# Supplementary Note: Substitutions in a Helical Minibinder against Holo-[acyl-carrier-protein] Synthase

The target is holo-[acyl-carrier-protein] synthase, and the binder is a 90-residue minibinder.

Target sequence: MAGFDGQFSVGIDIEDIGRFKKLNLKEDKVFLNKVFTKKELKYSFSKKNFGQHLAVRYVAKEAVVKALGNKKIAYNKIEIVNDKSGRPGAVIANKRFKDINIKISLSHCSDKAVAMALLI

Starting design, the first reference: SEAELRRFVRRFFARLRRRAGDDNPELQRAIDAYERALHVMLDLMRANGISLEDQVRLSVQLANGAVDNLIRAFDNPSLPFRVTEEDVYQ

Backbone model:
Amino acid sequence: MAGFDGQFSVGIDIEDIGRFKKLNLKEDKVFLNKVFTKKELKYSFSKKNFGQHLAVRYVAKEAVVKALGNKKIAYNKIEIVNDKSGRPGAVIANKRFKDINIKISLSHCSDKAVAMALLI
Amino acid sequence: SEAELRRFVRRFFARLRRRAGDDNPELQRAIDAYERALHVMLDLMRANGISLEDQVRLSVQLANGAVDNLIRAFDNPSLPFRVTEEDVYQ
């Protein structure tokens, strides 16, 4: 599989925010728990614009997975976090990938979220 | 225009390569990877019907994010610079 050789890798993704605007914690529980961590769900649903918060995390996870060469990893094992300065990053709760340093760039417009991920 | 945006992306990464210098080939390869990725992202933005105005704004944000990430990953003090939407049209 191409994309990661222990030096660096860059992945990208784009996603519709609308997919996430209609999700409901009760009705969509199985999907939400498969894709997001408990911390991510708690934070996102505390916001009026929770759909956007879910979308940016989803697209960031997709970018990370693509940078890993599309290796199979459960999305709820990838947590999108902010560092002390508020910059987004990711941590992977999988010993296979524990030493990878992940940097993320995120942005959105009214209906799309985009991400780029750098893995070192 | 889209042509202006693509020219901006090329110029941005040319500037980034110059600021990075030639004494770290790994950094130069990472910059190349970012440039290829951002061009693919422009293709995706167009295919997804994102307005040109939003493509410009998102691309500038992603470009500045790339600089921030490369600074953090490679700790190069000569890398920092920022771009704005106005720079796309110059």

Structures and outcomes alike are computed, not measured: each change in binding reflects how a structure prediction model rated that variant's interface.

## Tyr34 to Phe with Met41 to Trp

This variant paired two substitutions on binder helix 2, Tyr34 to Phe and Met41 to Trp, and was predicted to bind far worse. The reference was therefore kept. In it, Tyr34 lay against target Val10, Met116 and Leu118, while Met41 sat between Ile12 and Val114. The model could not place either new side chain with confidence. The bulk of Trp may be too much for the space Met41 filled, but the pair was tested only together.

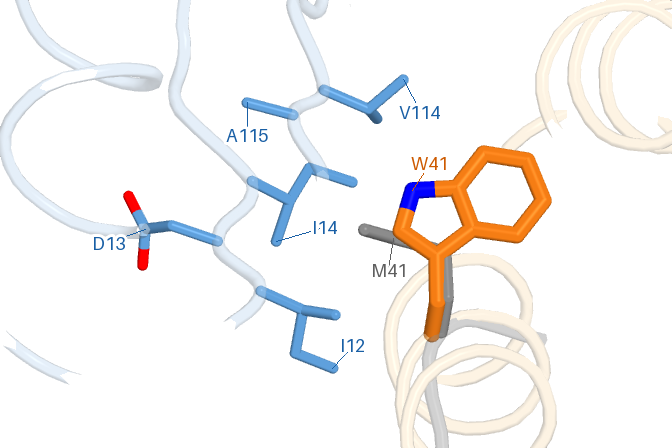
Met41 to Trp, with the variant laid onto the earlier design's pose: old side chain gray, new one orange, and target residues, including Ile12 and Val114, blue. In every panel, a dashed line is a polar contact in that particular model; a bond that most other predictions lack is treated as absent in the text.

## Glu26 to Arg with Ile50 to Val

Here Glu26 on helix 2 became Arg and Ile50, in the loop after that helix, became Val. The predicted effect was strongly positive, and both substitutions were carried into a new reference. Glu26 had only grazed target Phe8, whereas Arg26 rested firmly against it. Val50 kept the contact with Lys112 that Ile50 had made. Elsewhere, Leu44 gained Ile12 and Leu58 gained Val114, though Arg72 lost its salt bridge with Asp83. The longer Arg side chain probably covers Phe8 better, but the share owed to each substitution is unknown.

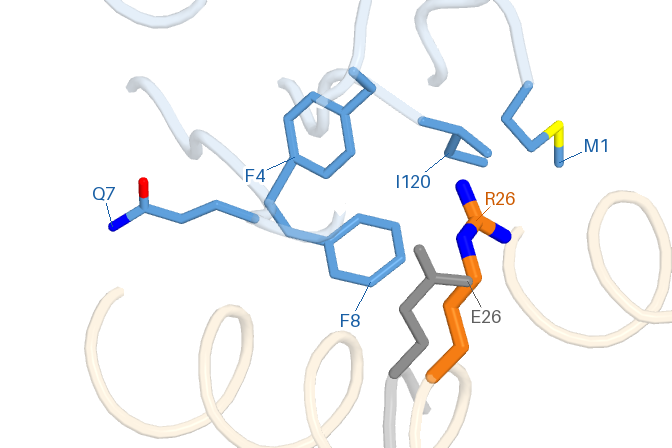
Glu26 to Arg, shown with target residues including Gln7, Phe8 and Ile120.

## Ala33 to Arg with Asn69 to Leu

Ala33 on helix 2 was changed to Arg, and Asn69 on helix 3 to Leu. By the model, this variant was far less likely to bind, and the reference stood. Arg33 actually gained hydrogen bonds to target Gln7 and to the backbone of Phe8. Asn69, however, had hydrogen-bonded to Ser105 and to the backbone of Ile104; Leu69 touched Lys103, Ile104 and Leu118 without either bond. Leu has no polar group with which to replace them, a plausible part of the loss.

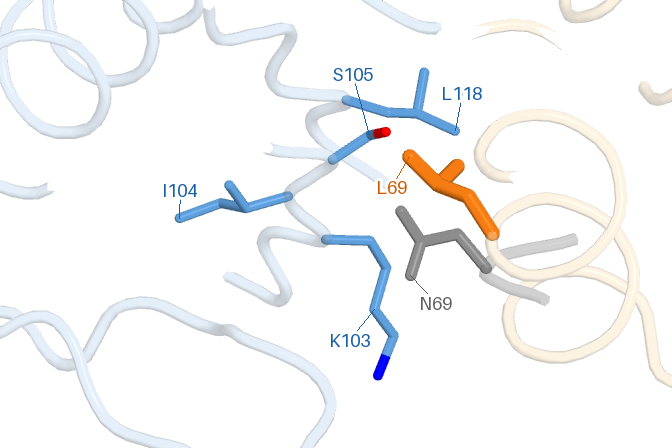
Asn69 to Leu, shown with target Lys103, Ile104, Ser105 and Leu118.

## Arg29 to Leu with Met41 to Thr

Two helix 2 substitutions, Arg29 to Leu and Met41 to Thr, gave a plain predicted loss and were not retained. Arg29 had hydrogen-bonded to the backbone of target Gly6 and lain along Phe8. Leu29 kept Phe8 and reached Gln7, but the hydrogen bond was gone. Met41 had been well seated against Ile12 and Val114, which Thr41 only brushed. The shorter, more polar Thr likely fills this nonpolar site poorly.

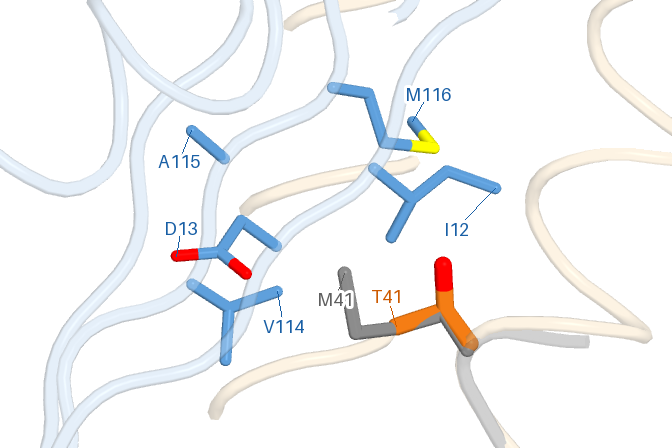
Met41 to Thr, shown with target residues including Ile12, Val114 and Met116.

## Leu62 to Val with Phe74 to Lys

On helix 3, Leu62 became Val and Phe74 became Lys. The variant was computed to be highly unfavorable, leaving the reference in place. Leu62 had touched target Ser105, Ser107, Val114 and Met116, and Phe74 had covered Phe8. Neither replacement was placed with confidence, so new contacts cannot be compared. Exchanging an aromatic ring for a charged chain beside Phe8 may have hurt, as may the smaller Val.

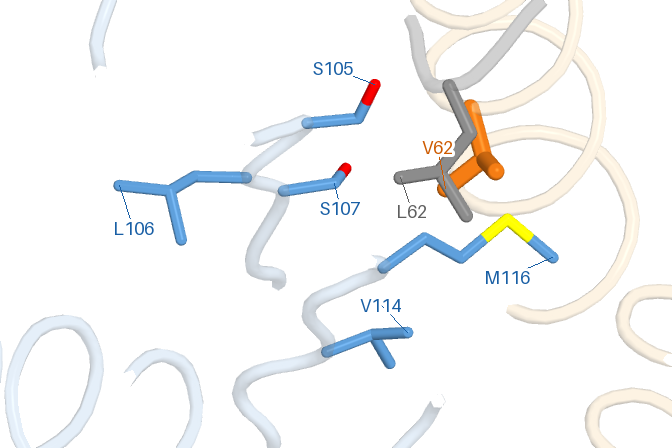
Leu62 to Val, shown with target residues including Ser105, Val114 and Met116.

## Arg26 to Ala with Arg72 to Thr

This variant shortened two arginines, Arg26 to Ala on helix 2 and Arg72 to Thr on helix 3. The model saw essentially no change, so neither substitution was adopted. Ala26 lost the contact with target Phe8. Arg72 had rested on Arg87 despite lying near the like charges of Arg87 and Lys103; Thr72 scarcely met either. Losing contact while shedding like-charge repulsion could roughly balance. Ala33 and Leu-rich neighbors aside, Tyr34 also regained Val10.

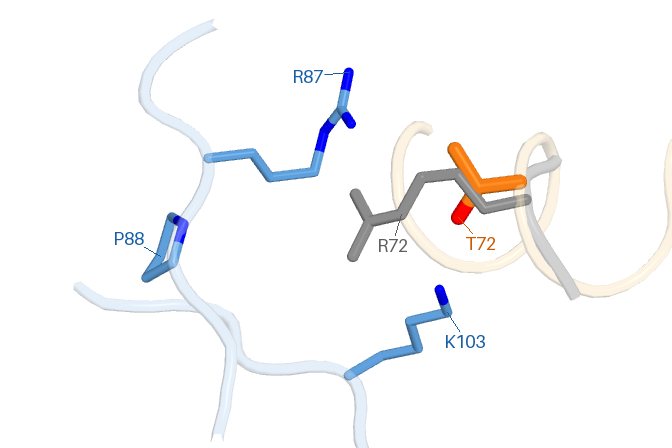
Arg72 to Thr, shown with target Arg87, Pro88 and Lys103.

## Asp54 to Arg with Phe74 to Leu

Asp54, at the start of the helix 3 contacts, became Arg, and Phe74, further along that helix, became Leu. A large predicted loss followed, and the reference was unchanged. At position 54 the contacts looked better: Arg54 kept target Cys109, hydrogen-bonded to Ser110 and formed a salt bridge with Asp111, which Asp54 had faced with like charge. Those gains do not explain the result. Leu74, though, lost Phe8 and only skimmed Ile120, so the smaller, nonaromatic side chain may be the weak point.

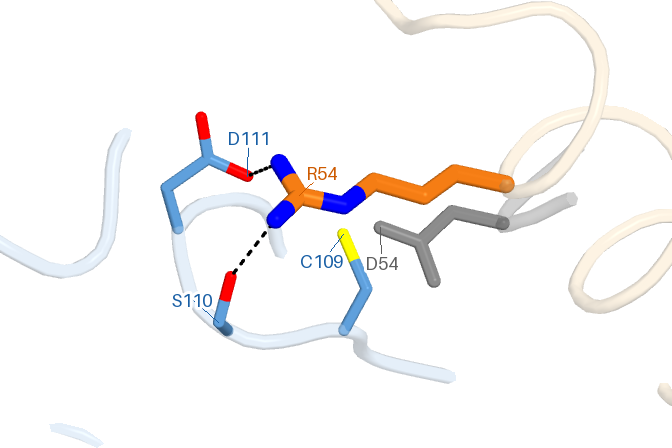
Asp54 to Arg, shown with target Cys109, Ser110 and Asp111.

## Ala33 to Glu with Leu44 to Thr

With Ala33 changed to Glu and Leu44 to Thr, both on helix 2, the variant was predicted to bind worse, and it was set aside. Glu33 lay against target Phe8 and Val10, where Ala33 had made only light contact. Leu44 had bridged Ile12 and Ile14; Thr44 kept Ile14 alone. A charge beside nonpolar residues and a smaller, more polar side chain at 44 are both plausible costs.

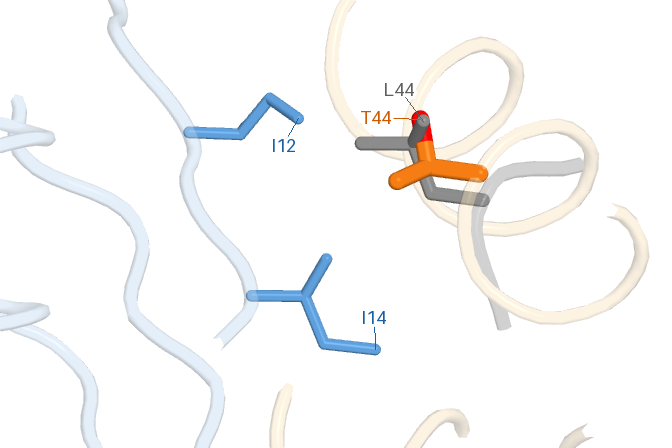
Leu44 to Thr, shown with target Ile12 and Ile14.

## Tyr34 to Leu with Gln61 to Asp

Tyr34 on helix 2 became Leu, and Gln61 on helix 3 became Asp. This variant was more likely to bind, by the model, and both changes entered the reference. Leu34 kept target Met116 and Leu118 and added Val10. Asp61 preserved the hydrogen bond and contact with Ser107 that Gln61 had made. A compact, wholly nonpolar side chain plausibly suits the patch around position 34, although the substitutions were not separated.

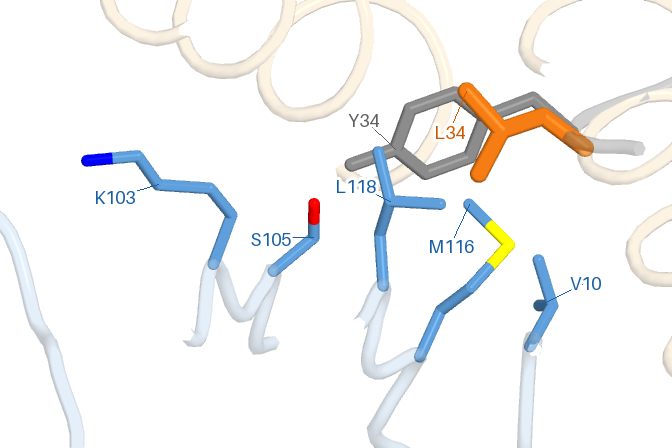
Tyr34 to Leu, shown with target residues including Val10, Met116 and Leu118.

## Val40 to Phe with Leu62 to Tyr

Val40 on helix 2 was enlarged to Phe and Leu62 on helix 3 to Tyr. The predicted loss was large, and the reference remained. Val40 had sat on target Ile12, but Phe40 found no lasting contact. Tyr62 gave up Ser105, Leu106 and Val114, keeping Met116 and gaining Ile12. Leu44 and Asn48 also lost contacts. The larger rings were probably too bulky for this close packing.

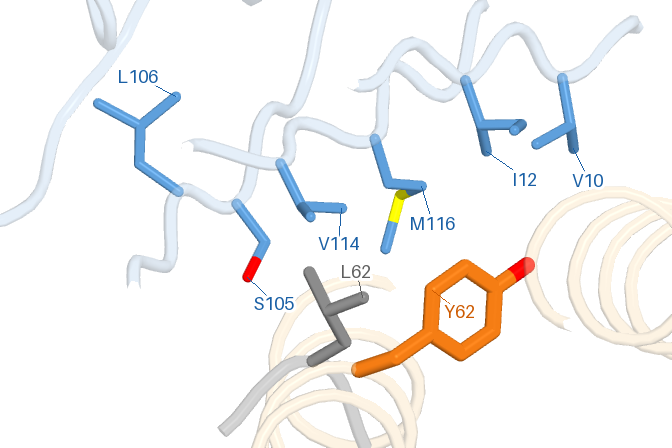
Leu62 to Tyr, shown with target residues including Ile12, Ser105, Val114 and Met116.

## Arg26 to Ser with Ala30 to Glu

Two helix 2 positions changed here, Arg26 to Ser and Ala30 to Glu. The predicted effect was neutral, and the reference was kept. The binder settled in a different pose: Glu30 left target Phe8 for Ile14 and Lys112, while Ser26 brushed Asp111. Glu and Lys carry opposite charges, which may help the alternative pose, but because the whole placement moved, this result says little about either position in the original one.

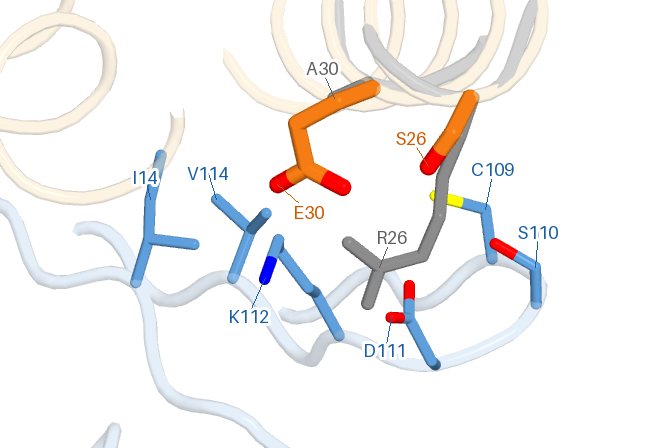
Arg26 to Ser and Ala30 to Glu, with the old binder laid onto the new pose, near target residues including Ile14, Asp111 and Lys112.

## Leu62 to Arg with Ala73 to Lys

Leu62 and Ala73, both on helix 3, became Arg and Lys. The variant was predicted to bind far worse and was dropped. Leu62 had occupied the area around target Ser105, Leu106, Val114 and Met116, and Ala73 had touched Ile120. The model placed neither new side chain confidently. Positive charge is expected to sit poorly among such largely nonpolar neighbors.

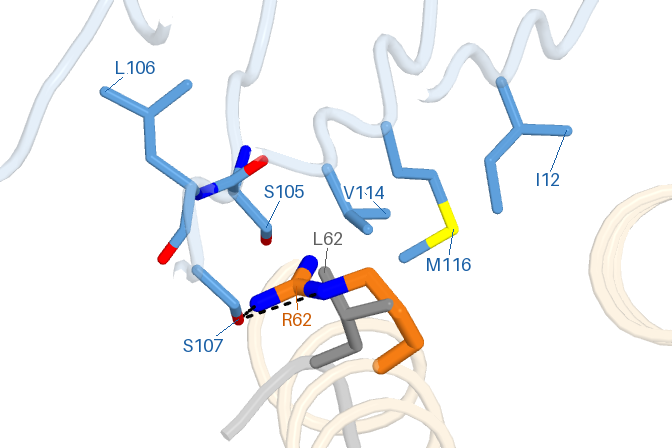
Leu62 to Arg, shown with target residues including Ser105, Leu106, Val114 and Met116.

## Val40 to Ile with Arg72 to Pro

Val40 on helix 2 became Ile, and Arg72 on helix 3 became Pro. Predicted binding was about level with the reference, which did not change. Ile40 stayed on target Ile12, as expected of a similar nonpolar side chain. Pro72 lost Arg87 and just touched Lys103, again removing a positive charge from a positively charged neighborhood.

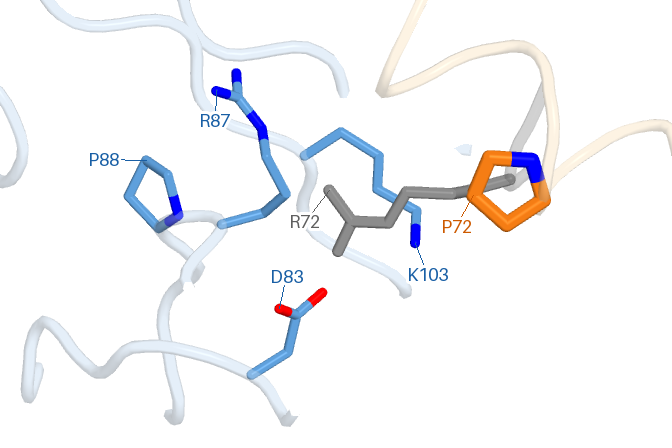
Arg72 to Pro, shown with target Asp83, Arg87, Pro88 and Lys103.

## Ala30 to Thr with Ala37 to Asp

On helix 2, Ala30 became Thr and Ala37 became Asp. The model again called it roughly even, and neither was carried forward. Thr30 exchanged target Phe8 for Leu118. Asp37 kept Val10, added Ile12 and hydrogen-bonded to the backbone of Gly11. Against that, Leu34 lost Leu118 and Asn69 lost its bond to Ser105, so gains and losses may have offset each other.

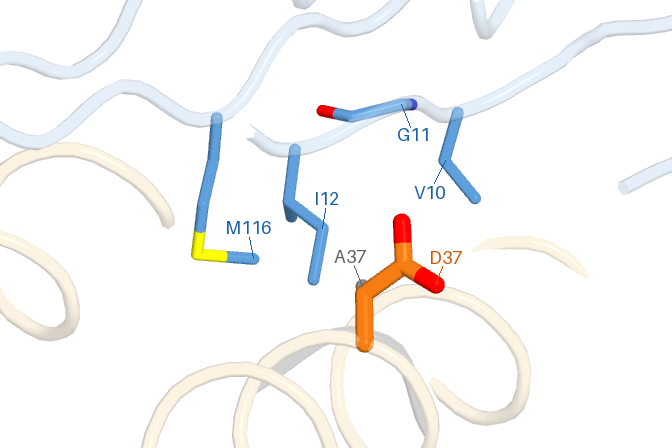
Ala37 to Asp, shown with target Val10, Gly11, Ile12 and Met116.

## Arg26 to His with Leu62 to Lys

Arg26 on helix 2 became His, and Leu62 on helix 3 became Lys. This brought a large predicted loss, and the reference held. His26 made only glancing contact with target Gly6 and Phe8, little different in extent from Arg26. Lys62 kept Ser105 and Val114 but lost Leu106 and Met116. A charged chain is probably a poor substitute for Leu there.

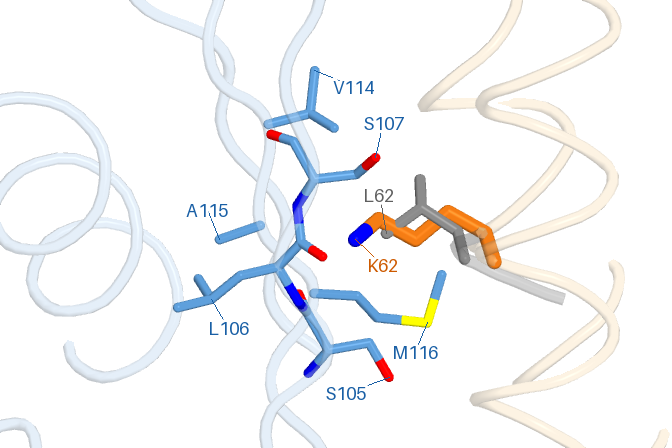
Leu62 to Lys, shown with target residues including Ser105, Leu106, Val114 and Met116.

## Asp61 to Asn with Ala73 to Val

Both substitutions, Asp61 to Asn and Ala73 to Val, were on helix 3. They made no appreciable predicted difference, and the reference was retained. Asn61 held the same hydrogen bond and contact with target Ser107, as a polar side chain of similar size could. Val73 kept Ile120 and added Lys103, while Leu34 lost Leu118 and Leu62 lost Leu106.

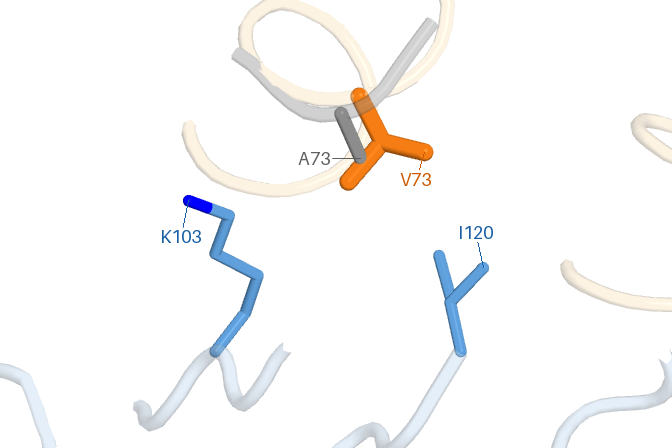
Ala73 to Val, shown with target Lys103 and Ile120.

## Ala30 to Val with Ile71 to Val

Ala30 on helix 2 and Ile71 on helix 3 both became Val. The variant was predicted to bind better, and both substitutions were adopted. Val30 kept target Phe8 and added Leu118, consistent with a larger nonpolar surface. Position 71 had no steady target contact before or after. Arg26 also gained a hydrogen bond to the backbone of Gln7, and the backbone of Leu62 gained one to Ser105, while Asn69 lost its bond to Ser105.

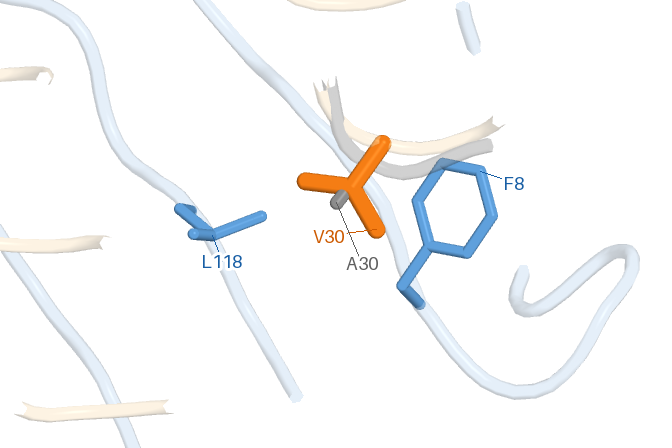
Ala30 to Val, shown with target Phe8 and Leu118.

## Final design

The last reference was the best design overall, with a large predicted gain over the start. It carries Arg26, Val30, Leu34, Val50, Asp61 and Val71.

Final design: SEAELRRFVRRFFARLRRRAGDDNPRLQRVIDALERALHVMLDLMRANGVSLEDQVRLSVDLANGAVDNLVRAFDNPSLPFRVTEEDVYQ

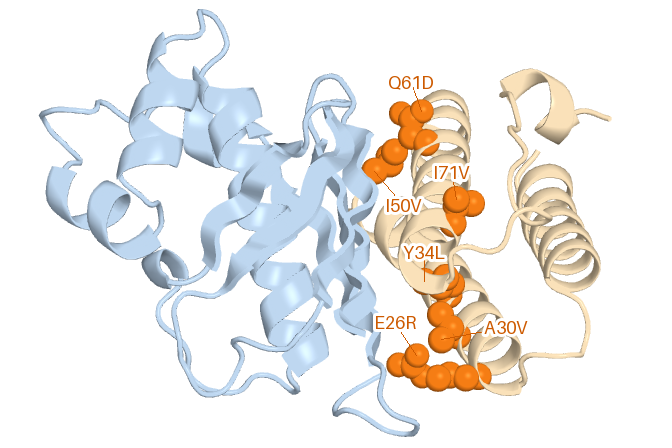
The whole final complex, with the target pale blue, the binder pale orange and the side chains that differ from the start as orange spheres.

## What this target favors in a binder

The predictions favor two binder helices that cover the target's nonpolar strands and the loop around Phe8. Leu62 is the most consistent position: Val, Tyr, Arg and Lys each came with a large predicted loss, though always beside a second substitution. It meets Ser105, Leu106, Val114 and Met116, where a mid-sized nonpolar side chain seems best.

On helix 2, the predictions favor Met41 over Trp or Thr, Leu at 44 over Thr, and Val or Ile at 40 over Phe, all facing Ile12 and its neighbors. Leu at 34 and Val at 30 accompanied gains near Val10, Phe8, Met116 and Leu118. Arg or Glu at 33 is best avoided, with the same caution about paired changes.

On helix 3, keeping Phe74 is favored, since both Lys and Leu coincided with large losses. Asn69 can hydrogen-bond near Ile104 and Ser105, and a polar side chain at 61 serves Ser107, with Asp and Asn about equal. Arg72, beside Arg87 and Lys103, appears dispensable. Arg26 accompanied a large gain when it replaced Glu, yet Ala and Ser variants came out even, so Arg itself may not be essential.